Engineer: I want to learn what helps a small binder hold this target, the C-terminal domain-containing protein of an IS116/IS110/IS902 family transposase from Opitutaceae bacterium TSB47. Here are the two starting sequences.

Target: MLRELLQAREALVEALKHEANQAEHATGLPLLEGLTAARRALLERHIKQIGAEMERVIAADRDLADRAARCAQVQGVGPVTTAAVLALMPELGSLEKRQAAALLGVAPLPNQSGTCDKSRHIEGGRHRLRKTVYMAALSAARHNPVLCAFYQRLRARGKPVKVALSALMRKLIELLYLLLKYPNSSLAR

Starting binder, the first reference: MTWVELAIRIFKNIVEKGNIDGDEIKDLEDALLWFASDDDDDDDRKEFEKKMKEFLAKYKKKR

Folding the sequences together gives this model.
Amino acid sequence: MLRELLQAREALVEALKHEANQAEHATGLPLLEGLTAARRALLERHIKQIGAEMERVIAADRDLADRAARCAQVQGVGPVTTAAVLALMPELGSLEKRQAAALLGVAPLPNQSGTCDKSRHIEGGRHRLRKTVYMAALSAARHNPVLCAFYQRLRARGKPVKVALSALMRKLIELLYLLLKYPNSSLAR
Amino acid sequence: MTWVELAIRIFKNIVEKGNIDGDEIKDLEDALLWFASDDDDDDDRKEFEKKMKEFLAKYKKKR
Repeated sequence: MLRELLQAREALVEALKHEANQAEHATGLPLLEGLTAARRALLERHIKQIGAEMERVIAADRDLADRAARCAQVQGVGPVTTAAVLALMPELGSLEKRQAAALLGVAPLPNQSGTCDKSRHIEGGRHRLRKTVYMAALSAARHNPVLCAFYQRLRARGKPVKVALSALMRKLIELLYLLLKYPNSSLAR
Repeated sequence: MTWVELAIRIFKNIVEKGNIDGDEIKDLEDALLWFASDDDDDDDRKEFEKKMKEFLAKYKKKR
């Protein structure tokens, strides 16, 4: 259920992005501009409704709610990022210490499986999680003092923006890994 | 607070509150060392290693 809600939300977000791109090339025709505005408003409303349902689904399951609360300790990690982690990489807290970052950056290693659409679908799921974690890293670079300072230090050393953000994404997923693996890994003093 | 200081806080919280054994402490040490290590900065790794060893020395004396 959570994964399906996330996929539906992602599709609407992509549609909204396409509507915004189309608006840059507006013709000036009042009917067409009005229809575009109406579609964007509808997409925004549906995205919000699905987001609320994802939060409700998480809150209704004690294990999901506990894991979500652990993720929410990280400033820059909101409900959408939390839902993506829980839906797309539910095994994150059960992985070995180095696997989480590797899986985020590369496709999962197939275990004796041949060419299977399930294996490609799983790889696609981690690619989707990486996209979501990238957006969380952008937010953290602005709003999380610890992660902002980390990002700024890399930038001050001359690292390109993409390199610094990739490093921040890795730190973010590793932090979530620790919080999910160790229940007593509170960020509080 | 720096990234290394955050890593140390996480380590202390898990060890003090998690009631973990010596093998689990070694696994956590390795995970946090990798977590604290940046591809770009050996100084963070050295600082984390130093502070972690200081904490463990004090923790073992209390036990």

Engineer: Where does the binder sit, and how far can we trust what follows?

Analyst: Every structure and every effect on binding here comes from a prediction model, so treat them as plausible estimates that nobody has measured. In the modelled complex, the binder's helix 1 runs from target Val146 and Leu147 to the target's C-terminal tail, Tyr182 to Arg189. Helix 2 lies against target Lys97, Arg98 and the helix from Lys171 to Leu178. The binder's acidic loop, starting at Ser37, and the start of helix 3 face a basic patch: target Arg153, Arg157, Lys159 and Arg170.

Engineer: Start with Asp27Ser, in helix 2. Asp27 has no steady contact with the target. Does removing its charge matter?

Analyst: Predicted affinity hardly moves, so the reference stays. Ser27 makes no steady contact either. Binder Trp34 loses its packing on target Ala101, but a swap this far from the target probably has little to act on.

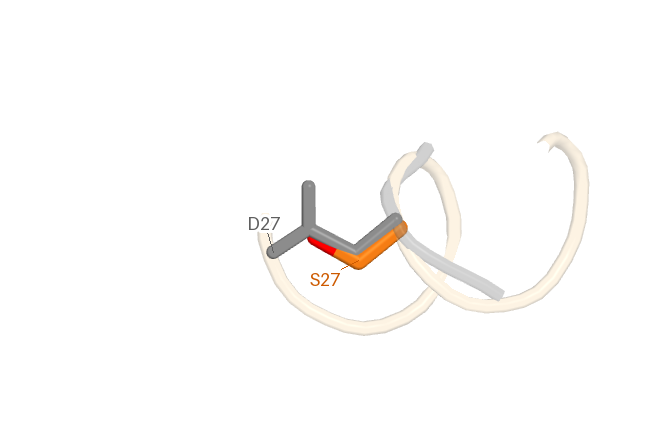
Close-up of Asp27Ser, with the old side chain in gray and the new one in orange; target residues would be blue, but none is close enough to be drawn. Dashes in these pictures mark polar contacts in a single prediction; the discussion ignores those that don't recur across predictions.

Engineer: Next is Ala36Gln, near the end of helix 2. Ala36 only grazes target Lys171. Does a longer, polar side chain help?

Analyst: The variant is predicted to bind about as well as the reference, which is kept. Gln36 hydrogen-bonds to target Lys171, and binder Asp40 gains a salt bridge with the same lysine. However, the backbones of binder Phe35 and Ser37 lose their hydrogen bonds to it. The likely reading is a trade, with new polar contacts replacing old ones.

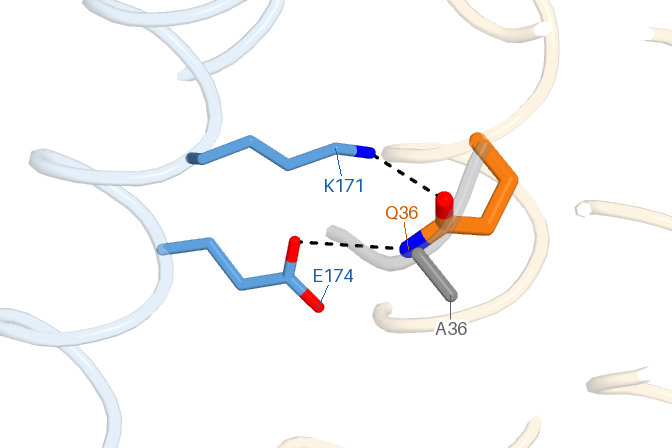
Close-up of Ala36Gln, with the old binder laid onto the new pose and target residues Lys171 and Glu174 drawn.

Engineer: What about Arg9Glu in helix 1? The Arg9 side chain hydrogen-bonds to the backbone of target Leu187 and packs on target Arg189, though the two arginines are like charges close together.

Analyst: Predicted affinity is essentially unchanged, and the reference stands. Glu9 has no steady contact, and binder Asn13 loses its hydrogen bond to the backbone of target Ala188. Relief from the arginine-arginine repulsion may offset those losses.

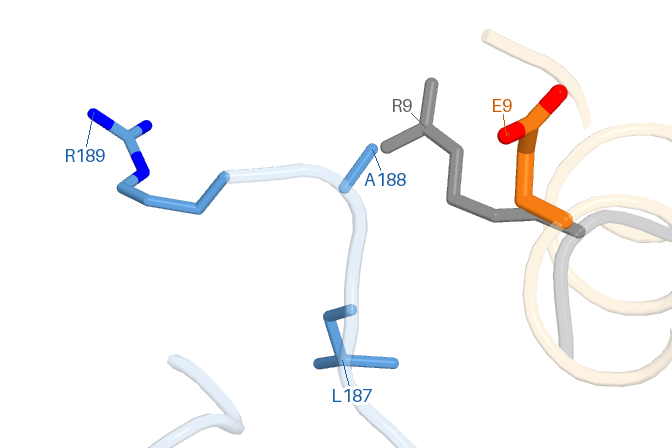
Close-up of Arg9Glu, with target residues Leu187, Ala188 and Arg189 drawn.

Engineer: Then Trp34Gln, in helix 2. Trp34 packs on target Lys97, Arg98, Ala101 and Glu174, which looks like a lot to give up.

Analyst: Even so, the model sees no real difference in binding, and the reference is retained. Gln34 only brushes target Lys97, Ala101 and Leu104. The contacts alone would suggest a cost, so they don't explain this result.

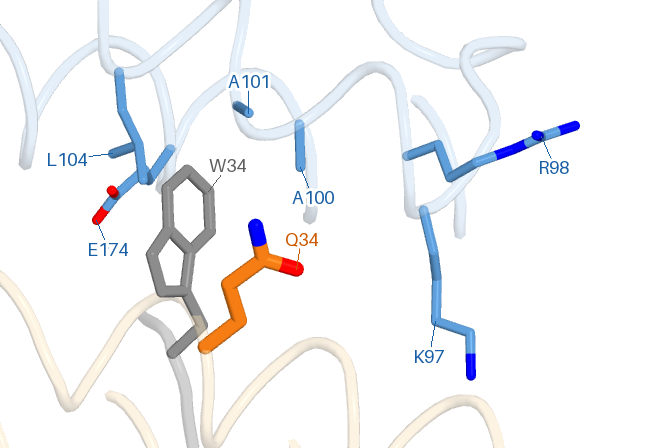
Close-up of Trp34Gln, with target residues Lys97, Arg98, Ala100, Ala101, Leu104 and Glu174 drawn.

Engineer: Now a pair, Met1Ile with Asp30Glu. Met1 packs on target Val146, and Asp30, in helix 2, lightly touches target Lys97.

Analyst: Together they leave predicted affinity about level, so neither is carried forward. Ile1 still packs on Val146, and Glu30 still lightly touches Lys97. Both swaps keep the character of the old residue, greasy in one case and acidic in the other, which probably explains the small effect.

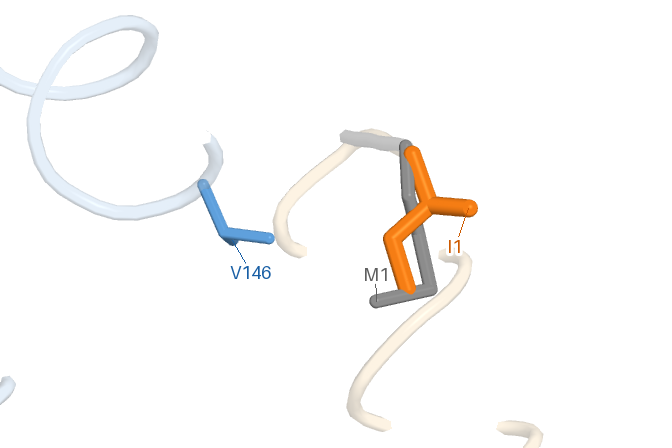
Close-up of Met1Ile, from the variant that also carries Asp30Glu, with target residue Val146 drawn.

Engineer: Consider Asn13Trp in helix 1. The Asn13 side chain hydrogen-bonds to the backbone of target Ser186 and Ala188. Could a large aromatic do more there?

Analyst: This variant is predicted to bind worse, and the reference remains. The model can't place Trp13 with confidence, so its new contacts are unknown. A plausible cause is that tryptophan is too bulky for this spot and a poor stand-in for asparagine's hydrogen bonds.

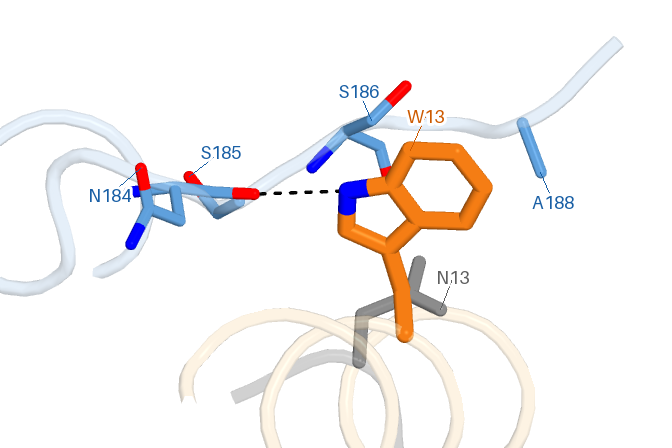
Close-up of Asn13Trp, with target residues Asn184, Ser185, Ser186 and Ala188 drawn.

Engineer: Phe35Met is next, in helix 2. Phe35 packs on target Glu174, Leu175 and Leu178, and its backbone hydrogen-bonds to target Lys171.

Analyst: Predicted affinity stays about where it was, as does the reference. Met35 keeps all of those contacts. Nearby, binder Trp3 gains packing on target Val146, while Trp34 trades Lys97 for Pro108. Methionine is also large and nonpolar, which likely lets it fill the same role.

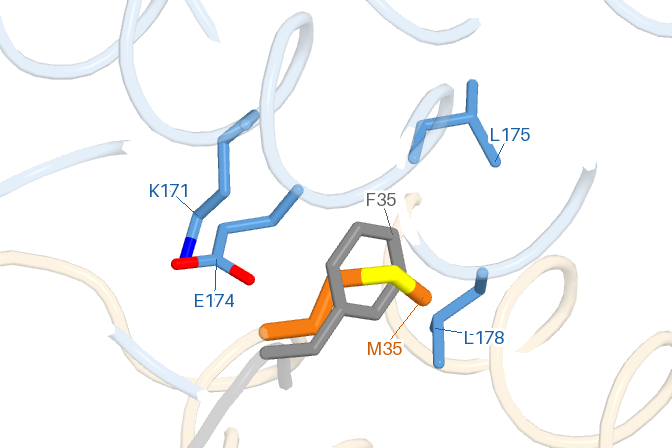
Close-up of Phe35Met, with target residues Lys171, Glu174, Leu175 and Leu178 drawn.

Engineer: How does Leu6Glu do? Leu6, in helix 1, packs on target Val146.

Analyst: It is predicted to bind worse, so Leu6 stays in the reference. Glu6 has no reliable modelled position. Putting a charge where a greasy side chain met valine is the probable problem.

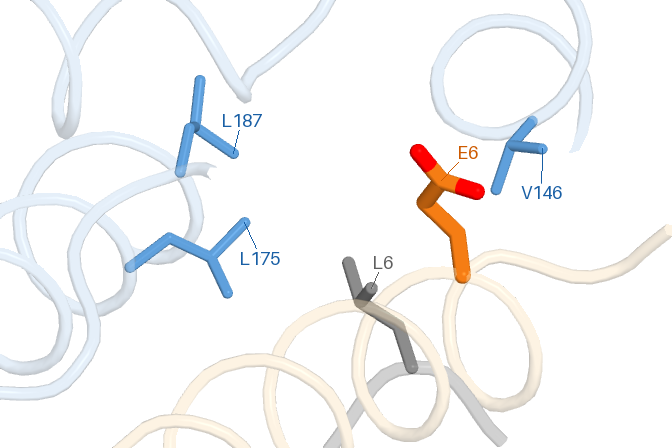
Close-up of Leu6Glu, with target residues Val146, Leu175 and Leu187 drawn.

Engineer: And Leu28Met, in helix 2? Leu28 packs on target Tyr182.

Analyst: There is no meaningful change in predicted affinity, and the reference holds. Met28 packs on Tyr182 as well, though binder Trp34 loses target Ala101. One flexible, nonpolar side chain seems able to replace another here.

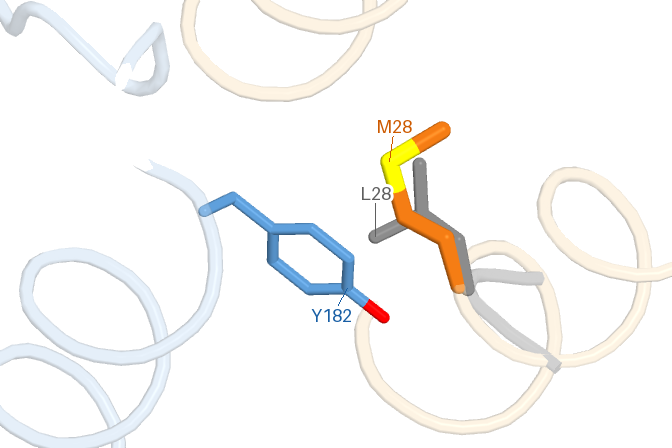
Close-up of Leu28Met, with target residue Tyr182 drawn.

Engineer: Arg9Glu returns, now with Asp44Glu. Arg9 makes the contacts described before, and Asp44, at helix 3, has a salt bridge with target Arg153.

Analyst: The pair is predicted to bind worse, and the reference is unchanged. Glu44 keeps the salt bridge with Arg153. Glu9 again has no steady contact, and Asn13 again loses its hydrogen bond to the backbone of Ala188. Since Arg9Glu alone was about neutral, the drop appears only once Asp44Glu is added, but the contacts don't show why.

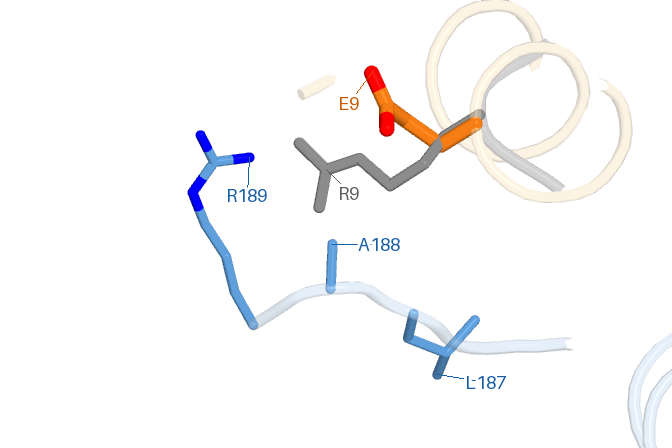
Close-up of Arg9Glu, from the variant that also carries Asp44Glu, with target residues Leu187, Ala188 and Arg189 drawn.

Engineer: Another pair: Ile10Leu in helix 1 with Asp39Pro in the acidic loop. Ile10 packs on target Leu187, and Asp39 has a salt bridge with target Arg170.

Analyst: Predicted affinity rises, and this variant becomes the new reference. Leu10 packs on target Leu178 and Ser185 as well as Leu187. Pro39 only skims Arg170, so that salt bridge is gone. Trp34 gains target Tyr177 and loses Ala101. The wider packing of Leu10 may contribute, but with two swaps made together, neither can be given the credit.

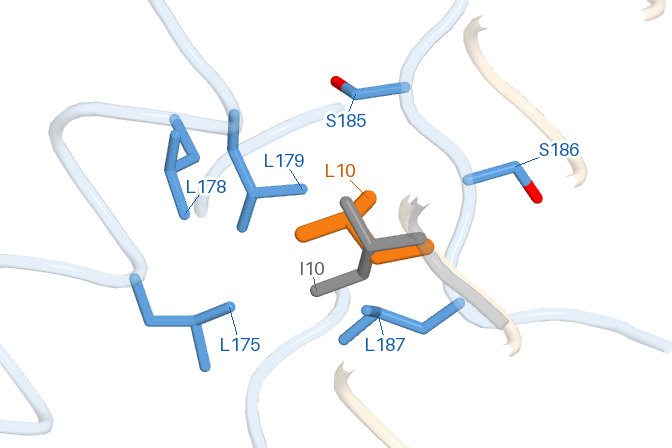
Close-up of Ile10Leu, from the variant that also carries Asp39Pro, with target residues Leu175, Leu178, Leu179, Ser185, Ser186 and Leu187 drawn.

Engineer: On that new reference, try Asp38Pro, one position earlier in the loop. Asp38 has salt bridges with target Arg153 and Arg157.

Analyst: Predicted affinity falls, and the reference keeps Asp38. Pro38 barely reaches target Lys171, and binder Asp40 also loses its salt bridge with target Lys159. Losing negative charge beside a basic patch is the likely cause.

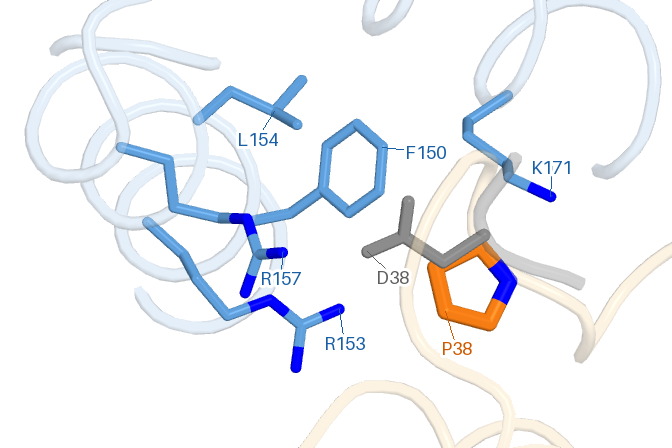
Close-up of Asp38Pro, with target residues Phe150, Arg153, Leu154, Arg157 and Lys171 drawn.

Engineer: Next, Leu6Val together with Phe35Met. In this reference Leu6 packs on target Val146 and Leu187, while Phe35 has the same contacts as before.

Analyst: The two variants come out roughly equal in predicted affinity, so the reference stays. Val6 keeps Val146 but not Leu187; Met35 keeps its backbone hydrogen bond, Glu174 and Leu175 but not Leu178. Binder Trp3 gains Val146 and Leu175, and Asp30 gains a salt bridge with target Lys97. Trp34 loses Lys97 and Tyr177, and Ser37 loses its backbone hydrogen bond to Lys171. Gains and losses may roughly cancel.

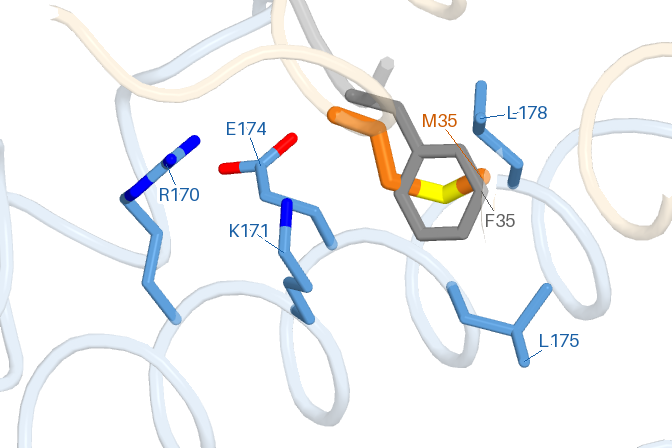
Close-up of Phe35Met, from the variant that also carries Leu6Val, with target residues Arg170, Lys171, Glu174, Leu175 and Leu178 drawn.

Engineer: Back to position 34 with Trp34Ile. The tryptophan now packs on target Lys97, Glu174 and Tyr177.

Analyst: Binding is predicted to be much the same, and the swap isn't adopted. Ile34 packs on target Lys97 and Arg98, while binder Asp30 and Ala31 begin packing on Lys97. Those neighbors may make up for the lost aromatic surface.

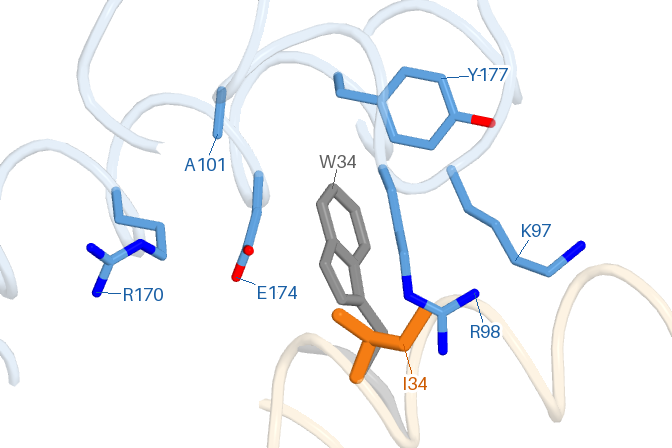
Close-up of Trp34Ile, with target residues Lys97, Arg98, Ala101, Arg170, Glu174 and Tyr177 drawn.

Engineer: Ala31Asp, then, in the middle of helix 2. Ala31 makes only faint contact with target Lys97 and Leu178.

Analyst: Predicted affinity rises by a large margin, and this variant takes over as the reference. Asp31 forms salt bridges with target Lys97 and Lys181, hydrogen-bonds to target Tyr182, and packs on Leu178 and Tyr182. An acid between two lysines is a natural charge match, and probably the main reason.

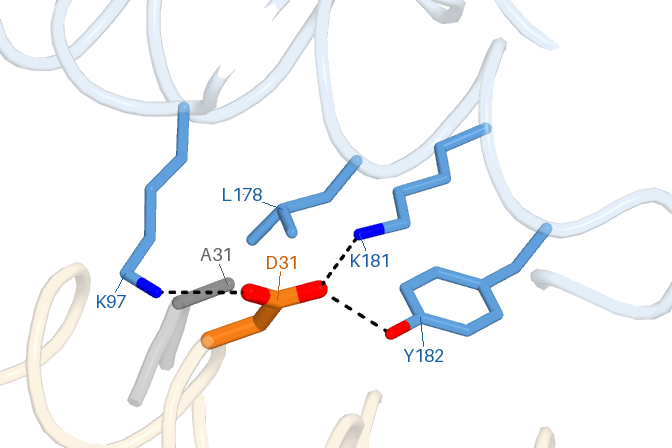
Close-up of Ala31Asp, with target residues Lys97, Leu178, Lys181 and Tyr182 drawn.

Engineer: With Asp31 in place, what does Leu6Tyr do? Leu6 packs on target Val146 and Leu187.

Analyst: It is predicted to bind worse, and the reference is kept. Tyr6 touches Val146, Leu175 and Leu187, and Trp34 gains a hydrogen bond to target Glu174. Yet Arg9 loses Leu187, and Leu10 loses both Ser185 and Leu187. The bulkier ring seems to crowd out its neighbors' contacts.

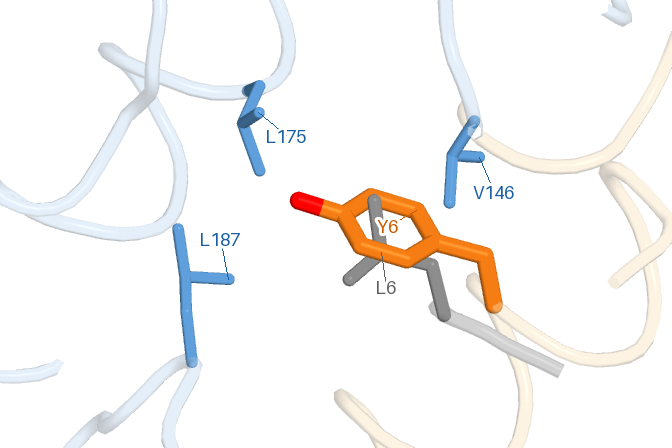
Close-up of Leu6Tyr, with target residues Val146, Leu175 and Leu187 drawn.

Engineer: Gly18Asn, at the end of helix 1? Gly18 lightly touches target Asn184.

Analyst: Predicted affinity falls sharply, so Gly18 remains. Asn18 does pack on Asn184, and Asp30 and Asp38 gain salt bridges with target Lys97 and Arg170. But Leu6 and Arg9 lose Leu187, and Leu10 loses Ser185. Glycine's lack of a side chain may be what lets helix 1 sit close.

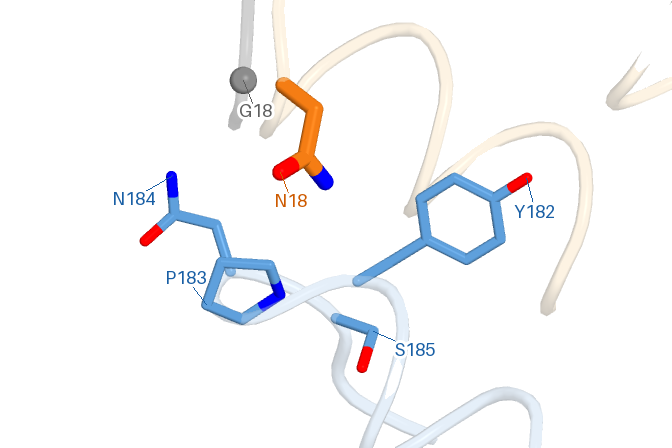
Close-up of Gly18Asn, with target residues Tyr182, Pro183, Asn184 and Ser185 drawn.

Engineer: And Glu24Gln, in helix 2, where Glu24 has no steady contact with the target?

Analyst: Predicted affinity barely differs, and the reference is unchanged. Gln24 has no steady contact either, so losing that charge likely matters little.

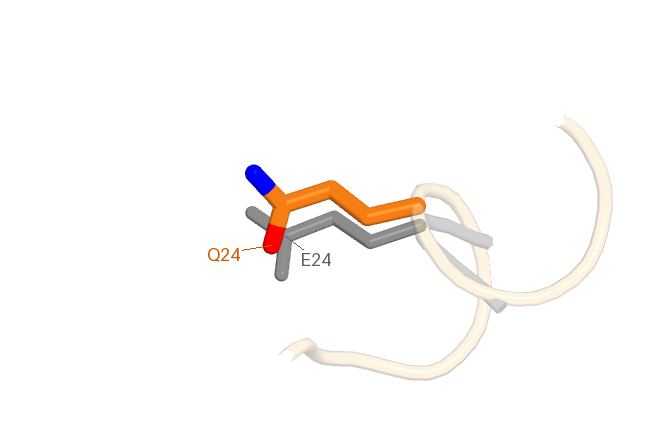
Close-up of Glu24Gln, with no target residue close enough to be drawn.

Engineer: Which design stands as the overall best?

Analyst: The Ala31Asp variant, which also carries Ile10Leu and Asp39Pro. It is predicted to bind far better than the starting binder.

Final binder: MTWVELAIRLFKNIVEKGNIDGDEIKDLEDDLLWFASDPDDDDDRKEFEKKMKEFLAKYKKKR

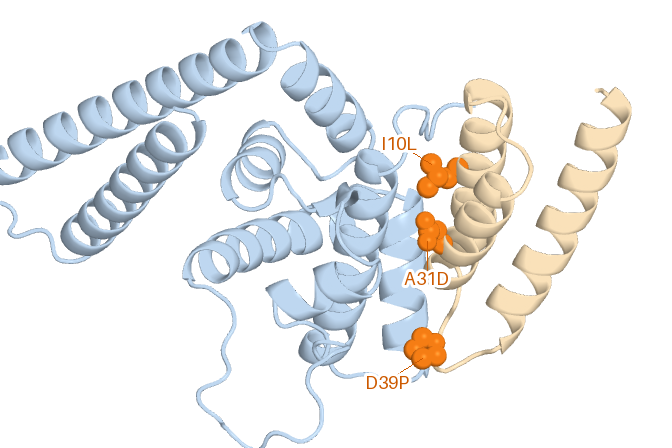
The whole final complex, with the target in pale blue, the binder in pale orange and the side chains that differ from the start as orange spheres.

Engineer: So what does this target want from a binder?

Analyst: The predictions favor an acid at position 31, within reach of target Lys97, Lys181 and Tyr182; that is the clearest gain from a single swap. They favor a mid-sized greasy residue at position 6, against Val146: glutamate and tyrosine both do worse, while valine is tolerated alongside Phe35Met. Leucine at 10 suits the surface around Leu178 and Leu187, though its benefit is never separated from that of Asp39Pro.

Along the target's tail, asparagine at 13 is preferred to tryptophan, and glycine at 18 to asparagine. Facing the basic patch, Asp38 is worth keeping. Asp44 looks safer than glutamate, but that rests on one paired variant.

Other positions are more forgiving. Methionine can replace Leu28 or Phe35, and Trp34 tolerates glutamine or isoleucine despite its many contacts. Arg9 can become glutamate on its own at little predicted cost. What to avoid is a charge at position 6, bulk at 6, 13 or 18, and proline at 38. A new contact isn't enough if neighboring residues lose theirs.